# Designing a minibinder against a bacterial PaaI family thioesterase

The target was a bacterial PaaI family thioesterase.

Target sequence: MKQVLFDGCFVCGPDNRCGLNATFRTLENGEVEGIFTPKDVHCGYDGIVHGGVVMGFLDETLGRLSFAKDRLFLTHTLEVSFRQAAAPDVPLRAVAHLKEWKKRQFITEGTVFDSDGEIIATAKGRFLVMSEKMERDLLPEDRRIAGKSPMEKP

Starting binder: SYPYIDRSNYNGILYIPDPDNPVLVVAWRYDENGDKVYYLFIRLGGKWYLDEETYDLDELKEAVKLLMDYHGIEYDDIDETIEDLVNQ

In silico complex, binder last:
């Protein structure tokens, strides 16, 4: 399924010079996969990727479970447990799944792995589904065409 | 989105949690047929967004409670407050 990109997004935006440049896809089983290779600029202590960077990567991975339904999200709560420090230049892989969907809220869980398959962090998130009116207001003009899914890029 | 909510457009308006620093606005007016229509606005990033426009008071109340939960606001009598607002 085609994934919507907001070109200036801090996490996934290809046009954000200060962003993570993470990429995402929906797997055949309905899970979301994210890929992100941190760099030196993403570190807190020298050689140690900042925990907040890992949290940002997880927030996007977990929230994108709404994209399978062509819906945007706002983060309500994100709980992250860190297991190991991540290193720059080591690719990270996040996988998240839908736990529960109730009308305009959903709960997802996910895990970040390093290139050796070691767990870097786990997370559980609760998200608000934006109303359709808000989605139309926030989306770029080229995605407000009548009869088109708000998630599809023209 | 809006920089502010023009209260003169509505027959009744409620600022949540209060008028000094609102994050939600509930409003209502009569439409052209004399029916009450309800509005819910949410403040995000310094702007106001329309979340809900409905003739269904229960839909309005559910949306208000959802967005109050999102903002971490407690409001013990919100259902009664909304009813008083829309019934004058």

All structures here were computed, and each effect on binding reflects a prediction model's assessment of the interface rather than a measurement.

## The binder's fourth strand and helix

The first design carried S1G/E53D, and computed binding went up. The binder's Gly1 kept the backbone hydrogen bond that serine had made to the target's Asp137. On the fourth strand, Glu53 had rested against the target's Lys133, and the shorter Asp53 added a salt bridge to it. Better charge pairing was a plausible cause, though the swaps were not tested apart. This design became the baseline.

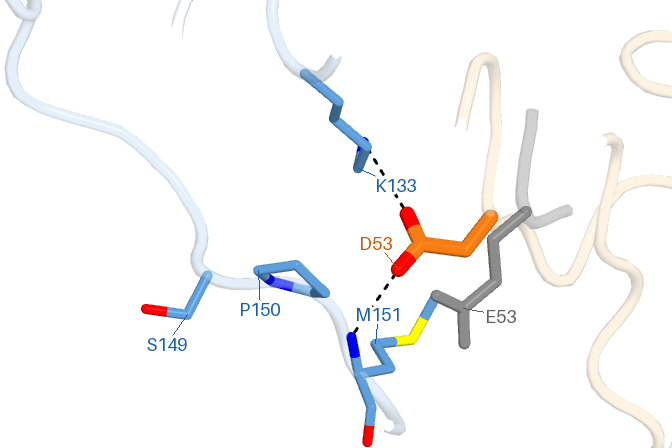
E53D beside the target's Lys133, Pro150 and Met151, with the old side chain gray, the new one orange and target residues blue. The close-ups each come from a single predicted structure, whose polar contacts are dashed; the discussion ignores those that don't recur across predictions.

With N9Y/D53K/Y70F, computed binding went down sharply. The binder's Tyr9 lay against the target's Lys153 and Pro154, but lacked asparagine's hydrogen bond to the Pro154 backbone. Lys53 replaced the salt bridge with a positive charge near the target's Lys133, which probably repelled it. The binder's Phe70 kept tyrosine's partners, the target's Leu74, His76 and Leu128. The binder moved, and the baseline stood.

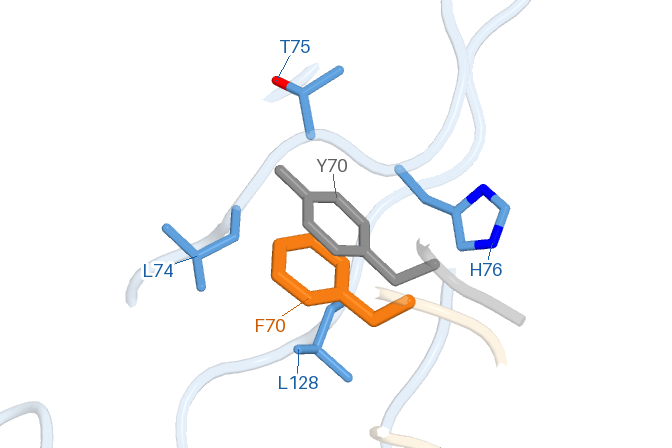
Y70F next to the target's Leu74, His76 and Leu128.

Computed binding went down for N9Y/A63N/Y70F, so it was set aside. The binder's Tyr9 again lost the hydrogen bond, this time only grazing the target's Pro150. Its Asn63 brushed the target's Arg104, and its Phe70 kept the same neighbours. The binder settled differently and gained contacts with the target's Pro150, Met151 and Met134, evidently without making up the loss.

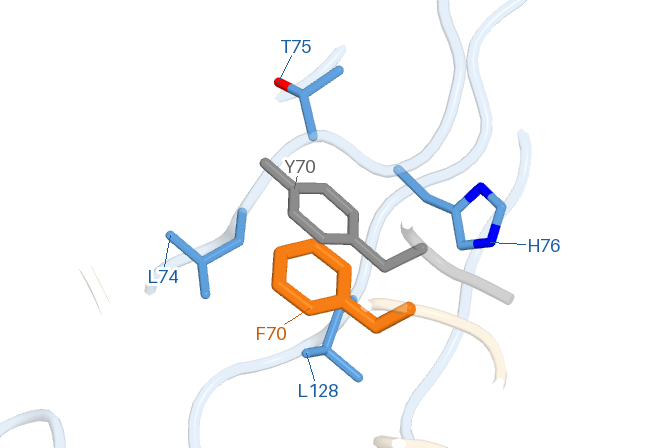
Y70F with the target's Leu74, Thr75, His76 and Leu128.

Next came K47R/Y70F/H71A, and computed binding went up, making it the new baseline. Binder positions 47 and 71 had no consistent contact with the target before or after. Phe70, on the binder's helix, still met the target's Leu74, His76 and Leu128. Dropping a hydroxyl may have suited that largely nonpolar patch, but the contacts did not explain the gain. The result did suggest that Y70F had not been the problem in the previous two designs, which shared N9Y.

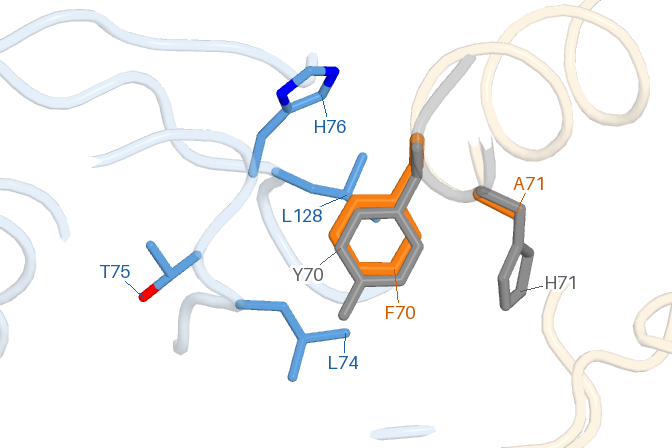
Y70F/H71A near the target's Leu74, His76 and Leu128.

## Around the target's Leu74 and Arg104

L44K/D51M sent computed binding far down, and the model could no longer place the binder reliably. In the baseline, the binder's Leu44 touched the target's Leu74, while its Asp51 formed a salt bridge with the target's Arg104, made a backbone hydrogen bond to Ser131 and lay against Met134. Lysine brought charge to a greasy contact, and methionine could not pair with arginine. Either could have been responsible.

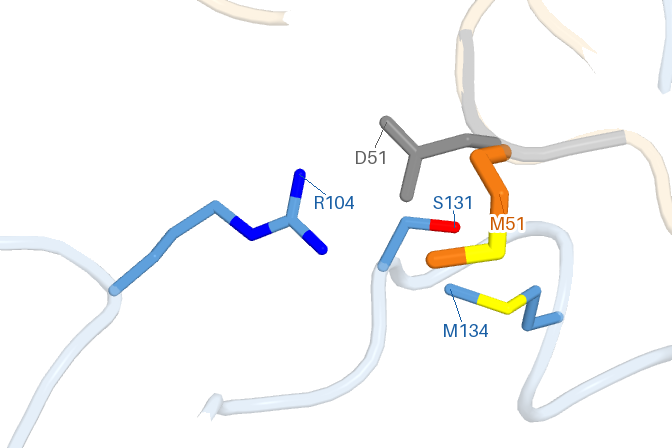
D51M, with the variant laid onto the baseline's pose, beside the target's Arg104, Ser131 and Met134.

For I42L/L50V/F70L, computed binding also went down steeply, with no dependable placement. The binder's Ile42 had only skimmed the target's Met134, but its Leu50 had leaned on the target's Lys133 and Pro150, and its Phe70 had covered the Leu74 patch. Every replacement was hydrophobic, so side-chain size and shape probably mattered as well as greasiness.

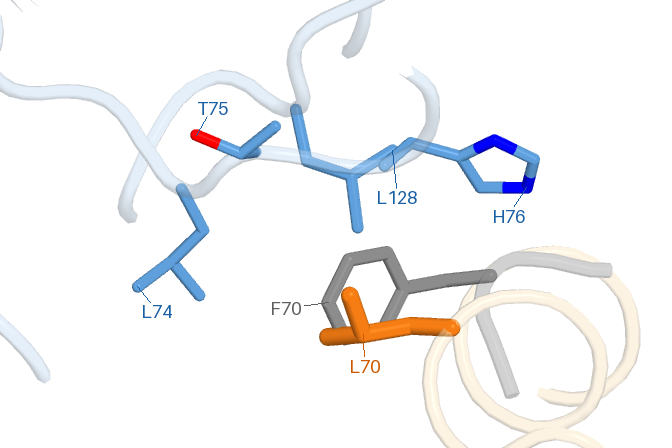
F70L facing the target's Leu74, His76 and Leu128.

D51G/F70V likewise took computed binding far down and left the binder's position uncertain. Glycine removed the carboxylate that paired with the target's Arg104 and may have loosened the strand. Valine offered much less surface than phenylalanine to the target's Leu74, His76 and Leu128. The damage could not be divided between them.

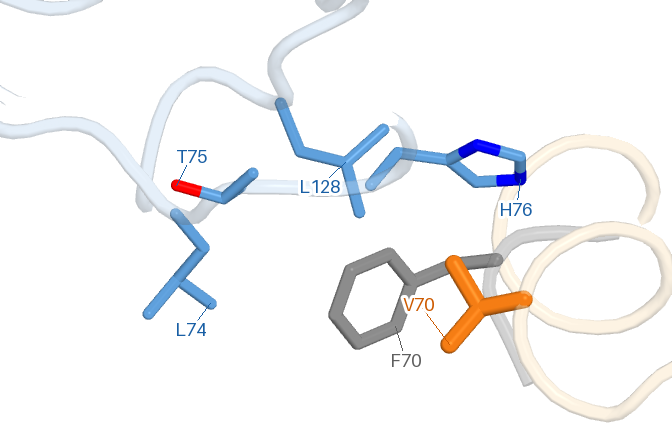
F70V near the target's Leu74, His76 and Leu128.

## The target's Lys133 and C-terminal tail

Under D53E/L66D, computed binding went down. In the baseline, the binder's Asp53 both paired with the target's Lys133 and engaged Met151 in the target's tail, hydrogen-bonding to its backbone. Glu53 only grazed Lys133, and the binder's Tyr2, Val37 and Phe41 lost their tail contacts. On the helix, Leu66 had rested on the target's Arg104, Gln105 and Leu128, whereas Asp66 touched only Arg104, without a salt bridge.

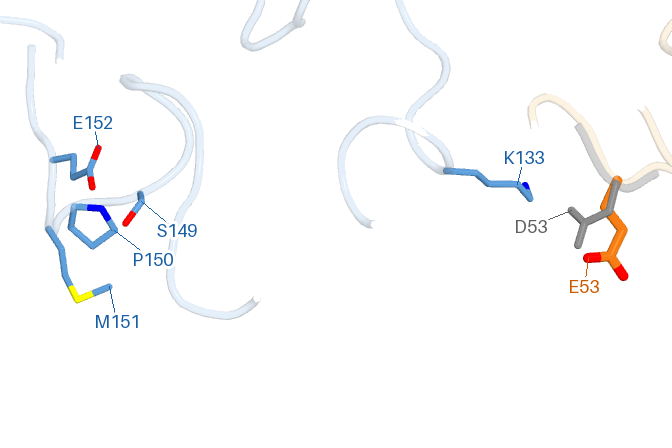
D53E beside the target's Lys133 and Ser149 through Glu152.

Computed binding went a long way down with L50W/D53E. The binder's bulky Trp50 still touched the target's Lys133 but lost Pro150, and Glu53 again lacked aspartate's salt bridge and hydrogen bond. The binder was displaced, and its Tyr2 and Val37 let go of the tail. Glutamate has the same charge as aspartate, so its extra length seemed a poor fit here.

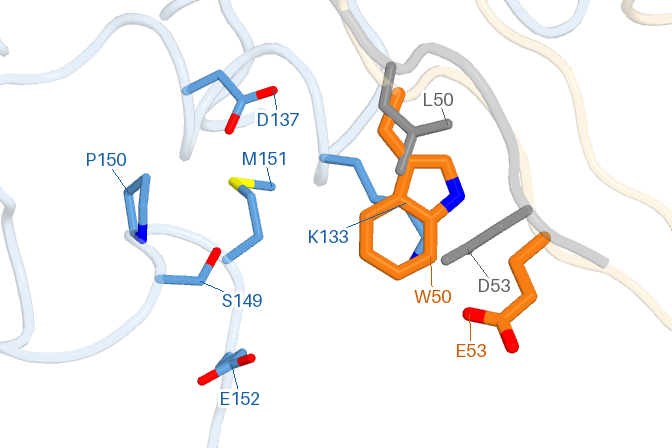
L50W/D53E with the target's Lys133, Asp137, Pro150 and Met151.

## The target's helix and the strands at His76 and Gln105

The pair Y49H/D69F brought computed binding down heavily. The binder's Tyr49 had spanned Met134, Asp137 and Leu138 on the target's helix; the smaller histidine hydrogen-bonded to Asp137 and kept Leu138, but lost Met134. The binder's Asp69 had made a salt bridge with the target's Arg126 and a backbone hydrogen bond to His76. Phe69 lay against both residues and Gln105, but this packing apparently could not replace the polar bonds.

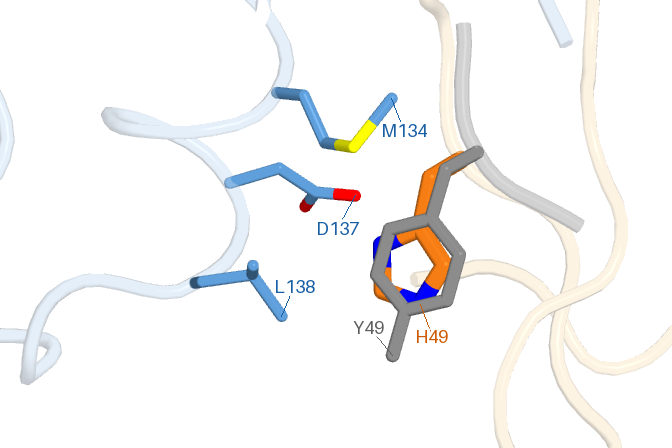
Y49H against the target's Met134, Asp137 and Leu138.

When D6Y/L66R was tried, computed binding went far down and no trustworthy complex emerged. The binder's Asp6 had only a faint contact with the target's Pro154. Arginine at 66 put a positive charge where leucine had touched the target's Arg104 and Leu128. Repulsion and lost hydrophobic packing were plausible causes, although Tyr6 could have contributed.

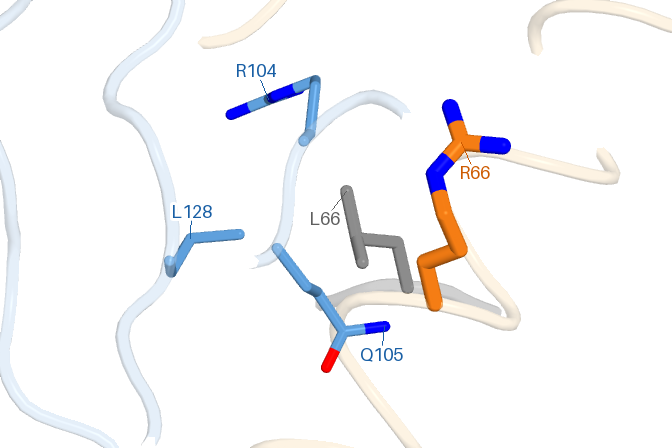
L66R, with the variant laid onto the baseline's pose, near the target's Arg104, Gln105 and Leu128.

Y10R/D53S/D69N drove computed binding down markedly. The binder's Tyr10 had rested on the target's Pro154, whereas Arg10 found no lasting partner. Neutral Ser53 and Asn69 gave up the salt bridges to the target's Lys133 and Arg126, keeping only glancing contacts. The binder moved and lost more of its hold on the tail. Polarity without charge seemed insufficient at these acidic positions.

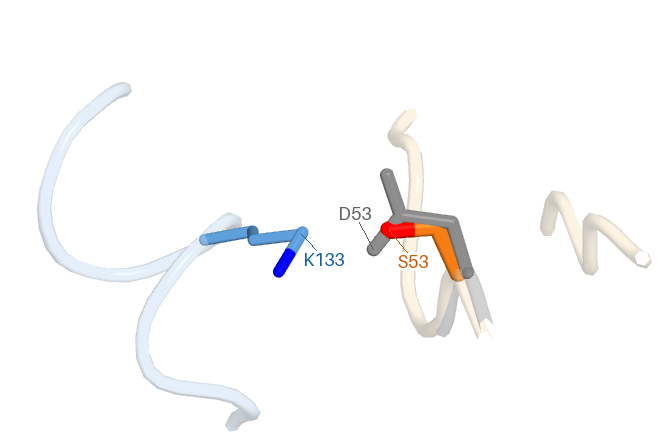
D53S beside the target's Lys133, with the old binder laid onto the new pose.

Computed binding went down substantially for D53E/L66A/D69L. The binder's Glu53 touched the target's Lys133 without a salt bridge and lost Met151. Its small Ala66 reached only the target's Arg104, and its Leu69 brushed His76 and Gln105 while losing Arg126. In the altered arrangement, the binder's Phe70 gained a backbone hydrogen bond to His76, but tail contacts again disappeared.

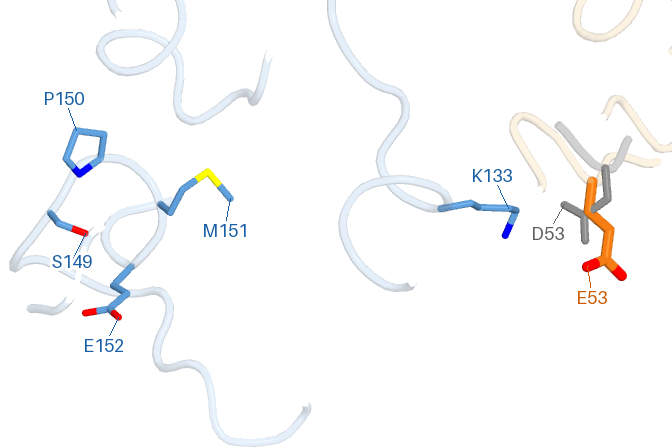
D53E with the target's Lys133, Pro150, Met151 and Glu152.

## The binder's aromatic side chains

With Y2W/D6Y/D69G, computed binding went far down. Position 2 of the binder traded the target's Pro154 for Met151, and Tyr6 spread across the target's Glu152, Lys153 and Pro154. The binder repositioned, rearranging other tail contacts. Meanwhile, its Gly69 lost the Arg126 salt bridge and scarcely reached the target's His76. Every design that replaced Asp69 had fared much worse, which implicated that residue, though it was never swapped alone.

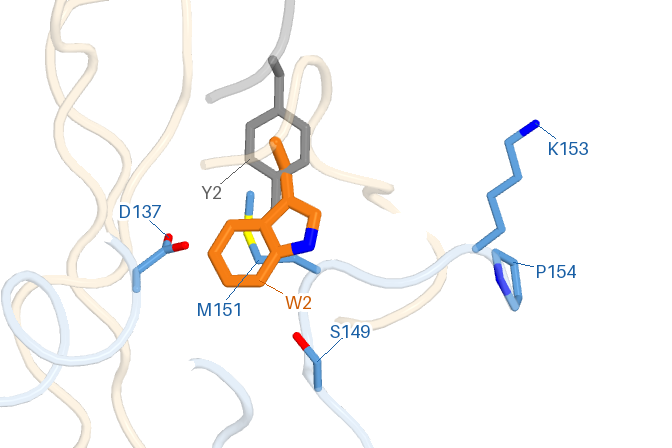
Y2W near the target's Met151, Lys153 and Pro154.

F41M/L67A/F70G pushed computed binding steeply down, leaving no credible placement. The binder's Phe41 had touched the target's Pro154, and its Leu67 had skimmed the target's Leu128. Glycine at 70 removed the ring covering the Leu74 patch and may have destabilized the helix. As with leucine and valine there, the outcome was consistent with a need for an aromatic ring.

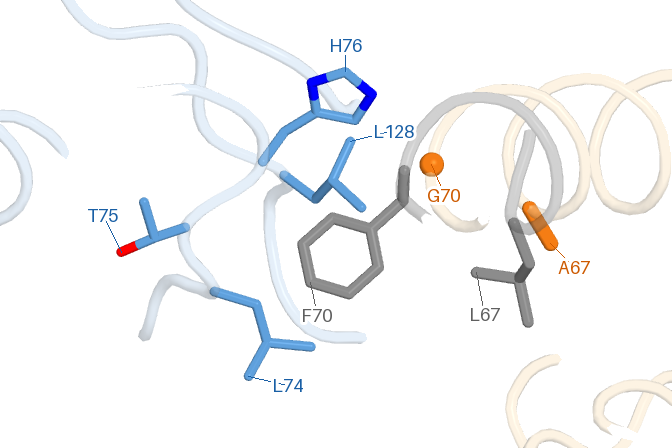
F70G/L67A opposite the target's Leu74, His76 and Leu128.

For F41L/Y49H, computed binding went down by a wide margin. The binder's Leu41 did not maintain phenylalanine's contact with the target's Pro154, and its His49 kept only Leu138 on the target's helix. The binder shifted, losing Gly1's hydrogen bond to the target's Asp137 and further tail contacts. Both swaps shrank aromatic side chains, which probably left these surfaces poorly covered.

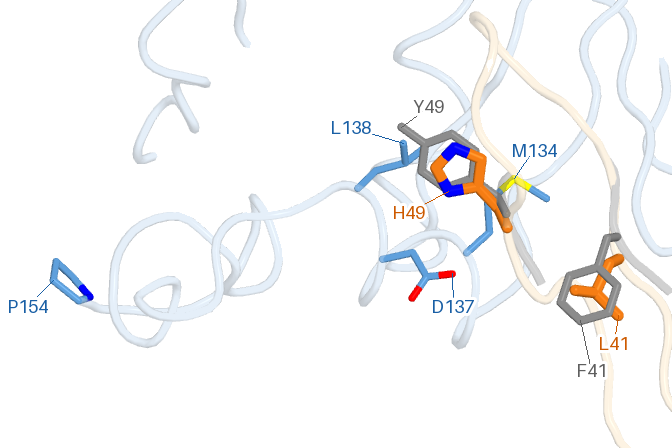
Y49H/F41L with the target's Met134, Asp137, Leu138 and Pro154.

## What this target wants from a binder

The best design overall was the fourth, carrying S1G/K47R/E53D/Y70F/H71A. Its computed binding was far above that of the start, and its interface was predicted with confidence.

Final binder: GYPYIDRSNYNGILYIPDPDNPVLVVAWRYDENGDKVYYLFIRLGGRWYLDEDTYDLDELKEAVKLLMDFAGIEYDDIDETIEDLVNQ

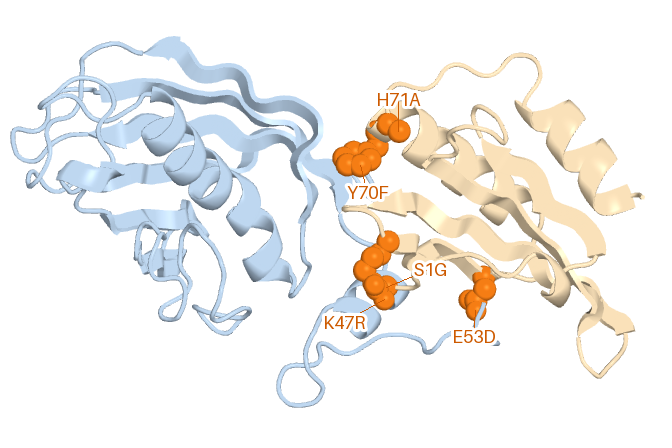
The final complex, with the target pale blue, the binder pale orange and side chains that differ from the start as orange spheres.

The predictions favored acidic binder residues opposite the target's positive charges: Asp51 at Arg104, Asp69 at Arg126 and Asp53 at Lys133, where the short side chain also bonded to the Met151 backbone. The binder's Glu62 paired with the target's Lys103 but was never varied.

They also favored well-fitted packing: the binder's Phe70 on the target's Leu74, His76 and Leu128, with the binder's Leu44 and Leu66 alongside, and its Tyr49 across the target's helix. The target's tail was held by the binder's Leu50 at Pro150, Val37 and Tyr55 at Met151, and Tyr2, Tyr10, Phe41 and the hydrogen-bonding Asn9 at Pro154.

The predictions argued against neutralizing, reversing or lengthening the interface aspartates, putting charge at 44 or 66, resizing Leu50, or shrinking the aromatics at 41, 49 and 70. Because swaps always came in groups, each of these preferences remained an inference.